How does a small helical protein hold on to a surface that is greasy in the middle and charged at its edges? The target, a DUF5071 domain-containing protein from Bacillales, offers a mostly helical site where phenylalanines, prolines and aliphatic side chains lie beside several glutamates. A binder has to cover the nonpolar groups while leaving those acids either exposed to water or suitably paired. All structures and binding outcomes here are computer predictions, not measurements.

Target sequence: MLKKGWVYLEASVEQLLTLSEEEKRSNLPFVLEWLKVGEIERNEGLAELLLQYPAEITPFIFELLEGEAMDYDLKKWMMENVICKLPFFVKIALEEQLQRIAQLPTDEERKRKLHEVAQTVLDSFI

Starting minibinder, 64 residues: SSERFAKKMKETAKTVVELLRPGKNPSKEEIEEAIKLVEELKELGMDPEDADEMLKYLEDKLNQ

Structure prediction before any mutation:
């Protein structure tokens, strides 16, 4: 890439999707950081990119699902667009975090119906 | 028992996810041990498509 910070945090998801596998992997930590701080648009293209690296994004997902101070709108977007489509073994690894949200949602999680989304993902394990 | 099988499957899935973390550089022995665990689950009745998916990720990592 010709610039550090990938054109100053304004890189489009379309540009990311055109990169080689090696370039995508090397940029994935930056993409996840931009997602965490709200510097990248949450759209279908981004979900497509993340789902190409399901194991690699799992630590970020653990942090997101366990965090009480995390962006609850991001949590909802991830659960509805990414987590529900993850490979079986990744979903199994997230079972405890999903059970907590389904059974013991925080007030903010409940307002956004995240307990219902978590239960839907858990039901897919059957 | 089915409860014991489910626990083994969950523990194995967590092991695989841990080995595949970004920046992780697991030893060949660690990856081969995870492959063995998945093959045991497959023999115990795990859905072969699910098992083969896990094996694909592990084998790709082994060959890096």
């Amino acid at each position: 890439m010709l610039k550090k910070g990938w054109v100053y945090l304004e890189a489009s998801v379309e540009q990311l999707l055109t990169l080689s596998e090696e370039e995508k992997r090397s940029n994935l930590p930056f993409v996840l950081e931009w997602l965490k701080v709200g510097e990248i648009e949450r759209n279908e293209g981004l979900a497509e990119l993340l789902l190409q690296y399901p194991a690699e994004i799992t630590p970020f997902i653990f942090e997101l699902l366990e965090g009480e101070a995390m962006d609850y709108d991001l949590k909802k977007w991830m659960m509805e667009n990414v987590i529900c489509k993850l490979p079986f073994f990744v979903k199994i690894a997230l079972e405890e975090q999903l059970q907590r949200i389904a059974q013991l949602p925080t007030d903010e999680e409940r307002k956004r119906k995240l307990h219902e989304v978590a239960q839907t993902v858990l039901d897919s394990f059957i | 028992s089915s409860e014991r099988f489910a626990k083994k499957m969950k523990e194995t899935a967590k092991t695989v996810v841990e080995l595949l973390r970004p920046g992780k550089n697991p030893s060949k022995e660690e990856i081969e041990e995870a492959i063995k665990l998945v093959e045991e689950l497959k023999e115990l009745g795990m859905d072969p498509e699910d098992a083969d998916e896990m094996l694909k990720y592990l084998e790709d990592k082994l060959n890096q």

At the outset, the binder's first helix lies along target Phe88, Phe89, Ile92 and Ala93, with binder Lys10 and Lys14 forming salt bridges to target Glu95 and Glu96. The following loop reaches target Glu56 and Pro59, and the third helix meets target Pro54, Pro87, Phe88 and Phe89. Each candidate is compared with its parent sequence, the best design up to that point. Substitutions always refer to the binder.

## Candidate 1: Lys10Phe

With Lys10Phe in the first helix, predicted affinity falls. The lysine lies against target Ile92 and Glu95 and pairs its charge with the latter, whereas the phenylalanine variant cannot be placed reliably on the target. An aromatic ring probably suits this acidic edge less well than a flexible, positive side chain. The parent sequence stays.

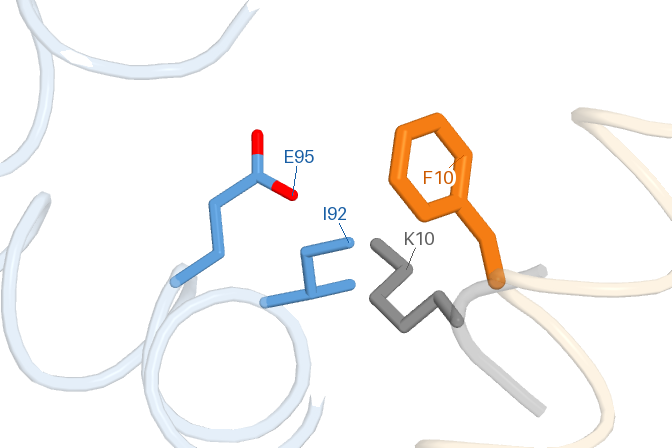
Lys10Phe beside target Ile92 and Glu95, with the old side chain in gray, the new one in orange and target residues in blue. Only one of the repeated predictions is pictured each time, with dashes for its possible hydrogen bonds; only those that persist from model to model count as bonds in the text.

## Candidate 2: Ala13Ser and Lys14Leu

Together, Ala13Ser and Lys14Leu in the first helix are predicted to boost binding. Ser13 keeps the alanine's contacts with target Phe89 and Ile92. Leu14 still touches target Ala93 but gives up the salt bridge to Glu96, and binder Lys10 loses its bridge to Glu95 as well. Better nonpolar cover of Ala93 may outweigh these exposed ion pairs, though neither substitution is tested alone. Both are carried forward.

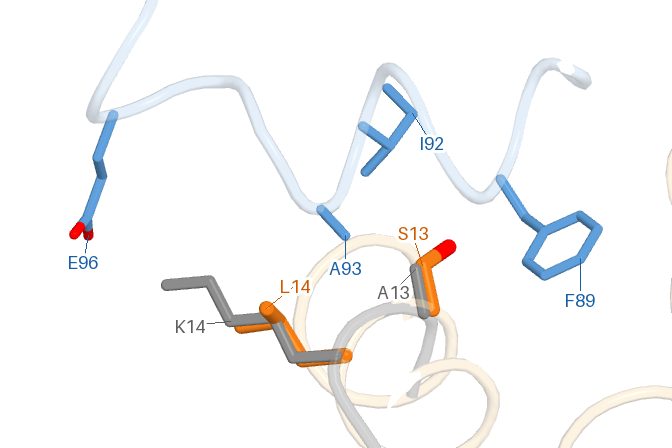
Ala13Ser and Lys14Leu with target Phe89, Ile92, Ala93 and Glu96.

## Candidate 3: Arg21Ala and Asp50His

For Arg21Ala in the loop and Asp50His in the third helix, the predicted effect is positive. Arg21 rests on target Pro59, while the alanine only grazes Ala55 and Pro59. His50 meets target Phe88 as the aspartate does. A largely neutral ring is plausibly a better neighbour for phenylalanine than a carboxylate, but the gain belongs to the pair, which joins the parent sequence.

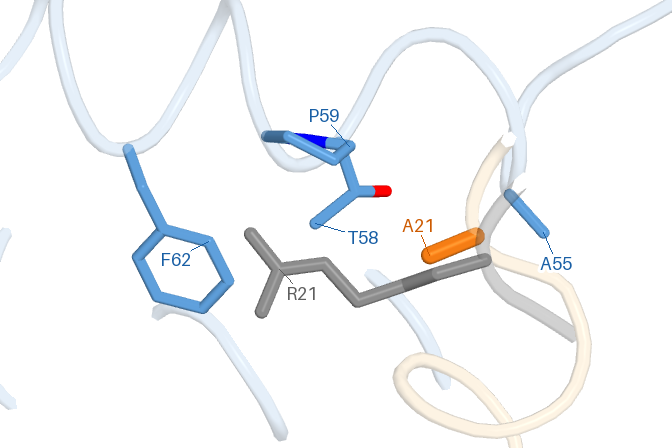
Arg21Ala with target Ala55, Thr58, Pro59 and Phe62.

## Candidate 4: Val16Ala and Asp47Glu

Predicted affinity rises with Val16Ala in the first helix and Asp47Glu in a loop. Ala16 retains the contact with target Phe89, and binder Leu20 now reaches that ring too. Residue 47 has no lasting contact with the target in either form. The smaller, helix-favoring alanine may let the helix settle around Phe89, although a contribution from Glu47 cannot be excluded. Both are kept.

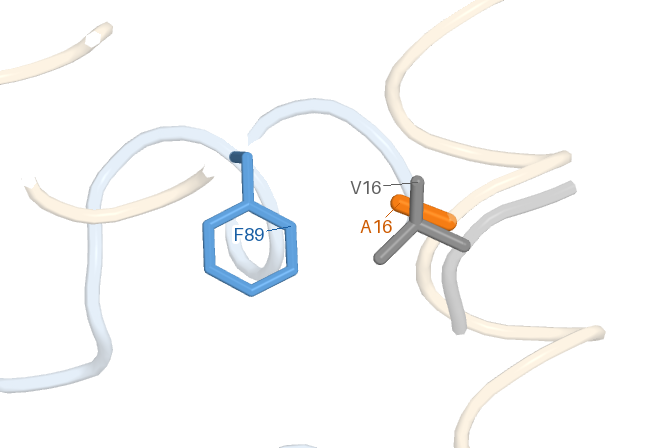
Val16Ala beside target Phe89.

## Candidate 5: Glu53Phe

Glu53Phe, in the third helix, is predicted to diminish binding greatly. The glutamate leans on target Pro87, and with phenylalanine no dependable binding geometry emerges. Aromatic rings often pair well with proline, so the contacts leave this loss unexplained. Glu53 is retained.

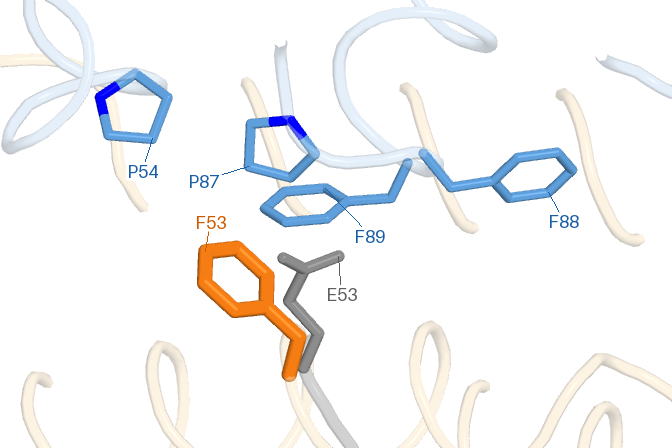
Glu53Phe laid onto the earlier design's pose, with target Pro54, Pro87, Phe88 and Phe89.

## Candidate 6: Val17Ile and Ala21Lys

The predicted effect of Val17Ile in the first helix and Ala21Lys in the loop is negative. Val17 sits among target Thr58, Phe89, Val90 and Ala93, and isoleucine keeps all but Ala93. Lys21 reaches target Pro59, where the alanine only brushes Ala55. Elsewhere, binder Ser13 loses target Ile92 and binder Pro22 loses target Pro59. The added bulk may lift the helix and loop out of place. Neither substitution is kept.

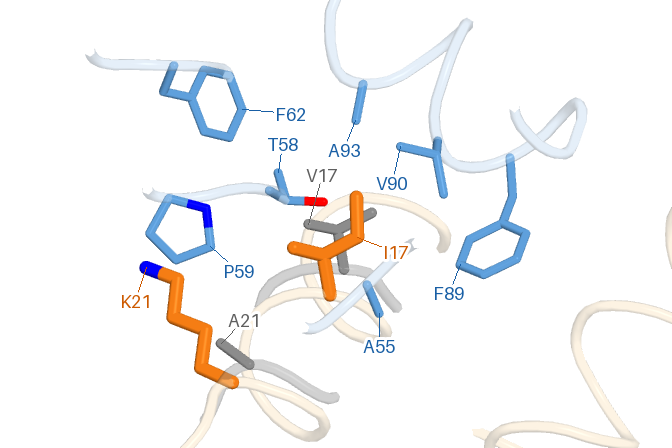
Val17Ile and Ala21Lys with target Ala55, Thr58, Pro59, Phe62, Phe89, Val90 and Ala93.

## Candidate 7: Lys10Glu and His50Phe

Combining Lys10Glu with His50Phe makes predicted affinity fall sharply. In the parent sequence, Lys10 touches target Ile92 and now forms its salt bridge with Glu96, while His50 lies against target Phe88. The variant has no trustworthy modelled position. A negative charge facing target Glu95 and Glu96 is a likely cause, but the share of Phe50 is unknown. Both are discarded.

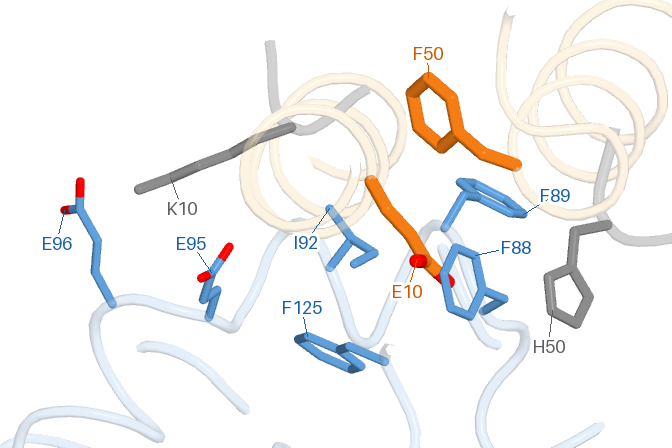
Lys10Glu and His50Phe laid onto the earlier design's pose, with target Phe88, Phe89, Ile92, Glu95 and Glu96.

## Candidate 8: Ser13Asp and Glu53Asp

Ser13Asp and Glu53Asp have a strongly negative predicted effect. Ser13 nestles against target Phe89 and Ile92, whereas Asp13 ends up near the like charge of Glu95. Asp53 trades the contact with target Pro87 for a hydrogen bond to the Phe88 backbone.

The whole binder shifts. Its Met9 moves from target Phe88 to Ile92, Leu20 gains Val90 and Met54 gains Phe88, while Leu14 leaves Ala93 and Val17 leaves Thr58. The cost of putting a carboxylate on a nonpolar patch may drive this rearrangement. The parent sequence is unchanged.

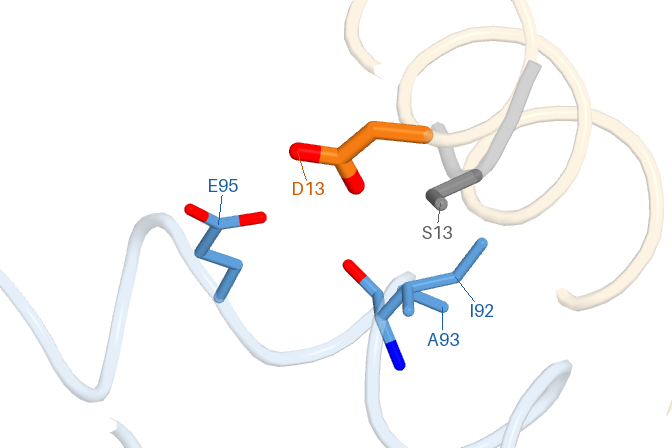
Ser13Asp with target Ile92, Ala93 and Glu95, the old binder laid onto the new pose.

## Candidate 9: Val17Met

On its own, Val17Met is predicted to diminish binding severely. Methionine keeps target Thr58, Phe89 and Val90, but loses Ala93 and extends toward Ala55. Isoleucine also loses Ala93, which suggests that this hollow is sized for valine and that larger side chains fit it poorly even when hydrophobic. Val17 stays.

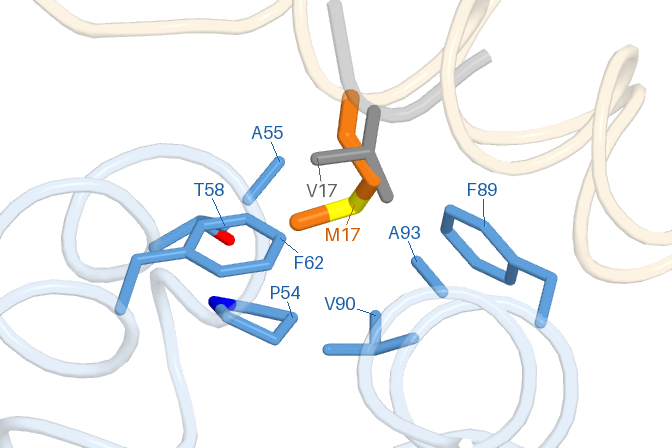
Val17Met among target Pro54, Ala55, Thr58, Phe62, Phe89, Val90 and Ala93.

## Candidate 10: Tyr57Gln

Predicted affinity falls when the third helix carries Tyr57Gln. The tyrosine spans target Pro54, Pro87 and Phe89, while glutamine reaches only Phe89. A flat ring of this size seems able to cover both prolines in a way that a flexible amide cannot, and the parent sequence keeps it.

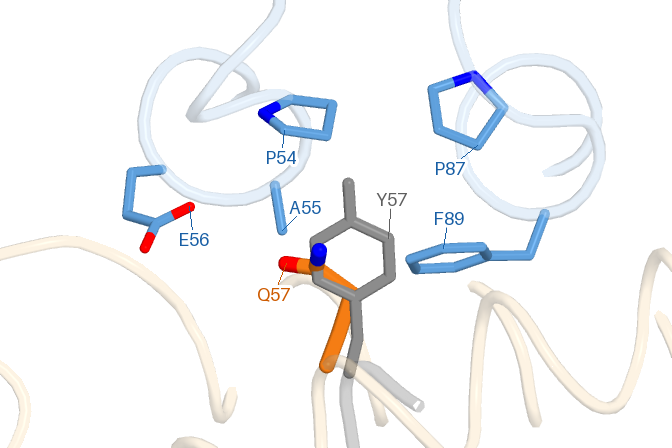
Tyr57Gln with target Pro54, Ala55, Glu56, Pro87 and Phe89.

## Candidate 11: Pro22Ile and Met54Tyr

With Pro22Ile in the loop and Met54Tyr in the third helix, the predicted effect is heavily negative. Pro22 normally meets target Glu56 and Pro59, and Met54 meets target Phe89, but the variant's placement is uncertain. Removing proline could loosen the loop, and tyrosine could crowd Phe89. These explanations cannot be separated, and neither substitution is adopted.

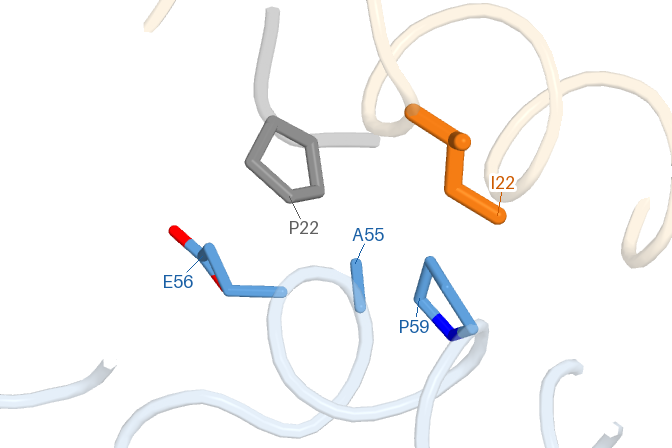
Pro22Ile laid onto the earlier design's pose, with target Ala55, Glu56 and Pro59.

## Candidate 12: Leu20Ile and Tyr57Trp

Leu20Ile in the first helix, paired with Tyr57Trp, is predicted to diminish binding. Leucine bridges target Ala55 and Phe89, while isoleucine holds only Phe89. Tryptophan keeps target Pro54 and Phe89 and picks up Ala55, but lets go of Pro87. Both substitutions preserve the general chemistry, so altered shape is the likely problem. The parent sequence stands.

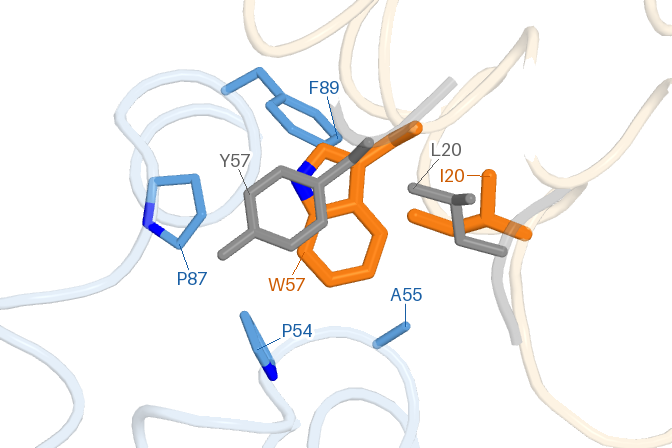
Leu20Ile and Tyr57Trp with target Pro54, Ala55, Pro87 and Phe89.

## Candidate 13: Leu20Gln and Pro22Arg

Leu20Gln and Pro22Arg bring a steep fall in predicted affinity. The parent's Leu20 covers target Ala55 and Phe89 and its Pro22 touches Glu56 and Pro59, but the variant finds no convincing arrangement. Arginine might in principle pair with Glu56, yet any such benefit is apparently outweighed by losing the nonpolar leucine, the rigid proline or both. Neither is carried forward.

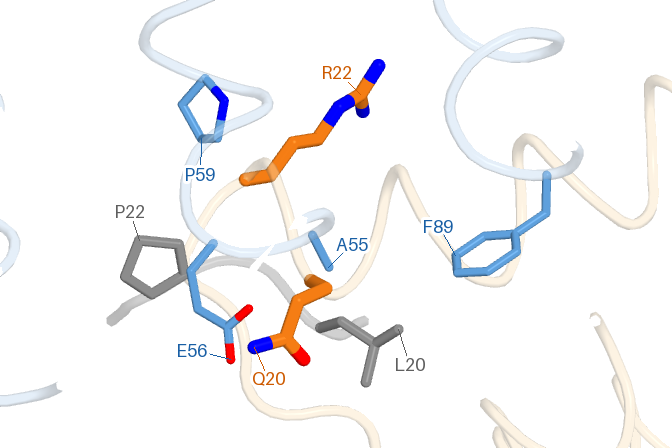
Leu20Gln and Pro22Arg with target Ala55, Glu56, Pro59 and Phe89.

## Candidate 14: Lys10Gly

The predicted effect of Lys10Gly is large and negative. Glycine loses the salt bridge to target Glu96 and makes only glancing contact with Ile92, and it also tends to destabilize helices. Alongside the phenylalanine and glutamate variants, this suggests that lysine serves the position through both its hydrocarbon stem and its positive tip. It remains in place.

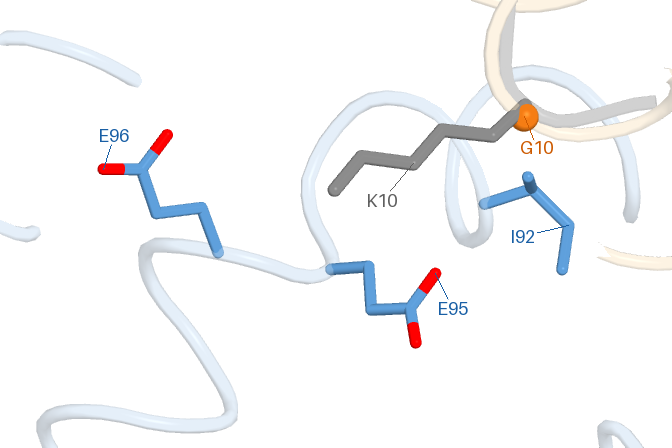
Lys10Gly with target Ile92, Glu95 and Glu96.

## Candidate 15: Met9Phe and Leu14Trp

Two first-helix substitutions, Met9Phe and Leu14Trp, are predicted to diminish binding markedly. Phe9 adds target Ile92 to the methionine's contact with Phe88, and Trp14 adds Phe62 to the leucine's contact with Ala93. Binder Glu53 also gains a hydrogen bond to the backbone of target Phe88. These added contacts do not explain the loss, though one or both rings may be too bulky. The pair is dropped.

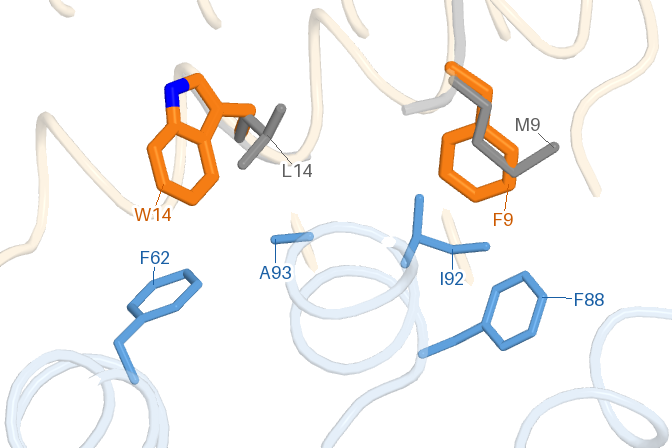
Met9Phe and Leu14Trp with target Phe62, Phe88, Ile92 and Ala93.

## Candidate 16: Met46Phe and Glu53Asp

Predicted affinity falls a long way with Met46Phe in a loop and Glu53Asp in the third helix. Met46 ordinarily rests against target Phe88 and Glu53 against Pro87, and the variant cannot be positioned with confidence. A rigid ring may adapt to Phe88 less readily than methionine, or aspartate may be too short for Pro87. Both original residues stay.

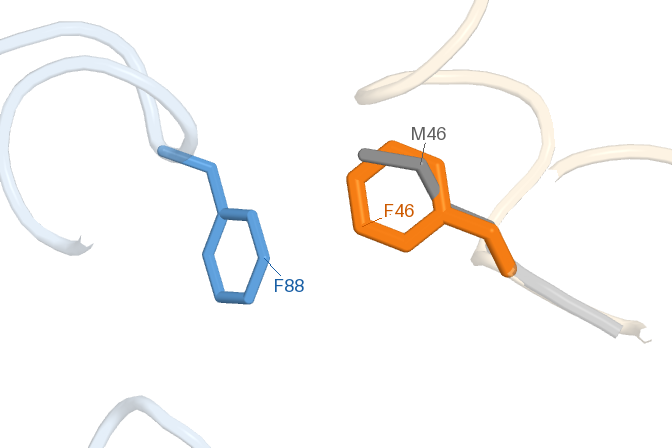
Met46Phe laid onto the earlier design's pose, beside target Phe88.

## Candidate 17: Met9Leu

For Met9Leu in the first helix, the predicted effect is positive. Methionine touches target Phe88, and leucine touches both Phe88 and Ile92. Phenylalanine reaches the same residues in candidate 15, so the gain probably depends on how the compact, branched side chain fits, although Trp14 clouds that comparison. Leu9 is kept.

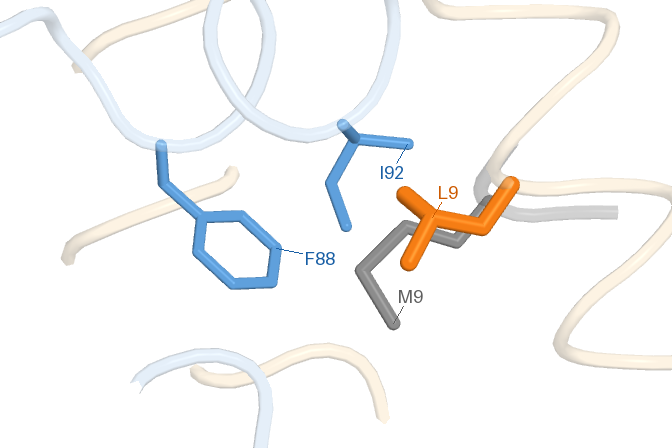
Met9Leu with target Phe88 and Ile92.

## The resulting design

Candidate 17 is the best design overall, with a confidently modelled interface and predicted binding far better than at the start. It carries Met9Leu, Ala13Ser, Lys14Leu, Val16Ala, Arg21Ala, Asp47Glu and Asp50His.

Final sequence: SSERFAKKLKETSLTAVELLAPGKNPSKEEIEEAIKLVEELKELGMEPEHADEMLKYLEDKLNQ

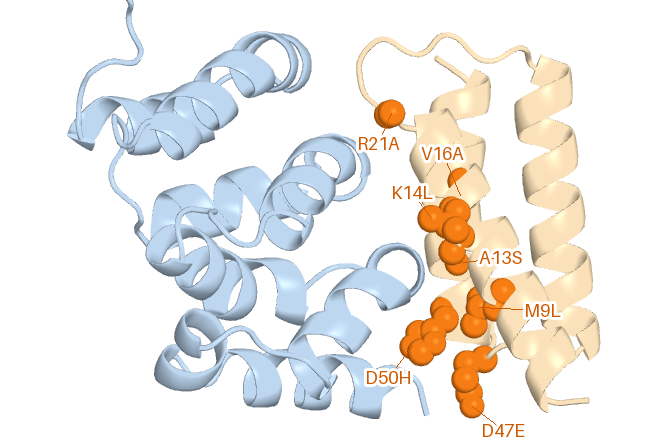
The final complex, with the target in pale blue, the binder in pale orange and side chains that differ from the start as orange spheres.

## What the target asks of a binder

The predictions favor a closely fitted, mostly nonpolar surface around target Phe88 and Phe89. Binder Leu9, Met46 and His50 surround Phe88, while Ser13, Ala16, Val17, Leu20, Met54 and Tyr57 surround Phe89. Single substitutions give the clearest evidence: leucine at binder position 9, lysine at 10 facing the acidic edge, valine at 17, glutamate at 53 and tyrosine at 57 across the target's prolines.

Paired substitutions point more tentatively to small, uncharged residues at 13, 16 and 21, leucine at 14 and 20, proline at 22 and histidine at 50. The predictions disfavor acids at 10 or 13 near target Glu95 and Glu96, enlargement of Val17, and extra aromatic bulk, since every candidate that introduces phenylalanine, tyrosine or tryptophan fares worse than its parent. Matching side-chain size and shape appears to matter more here than simply adding contacts.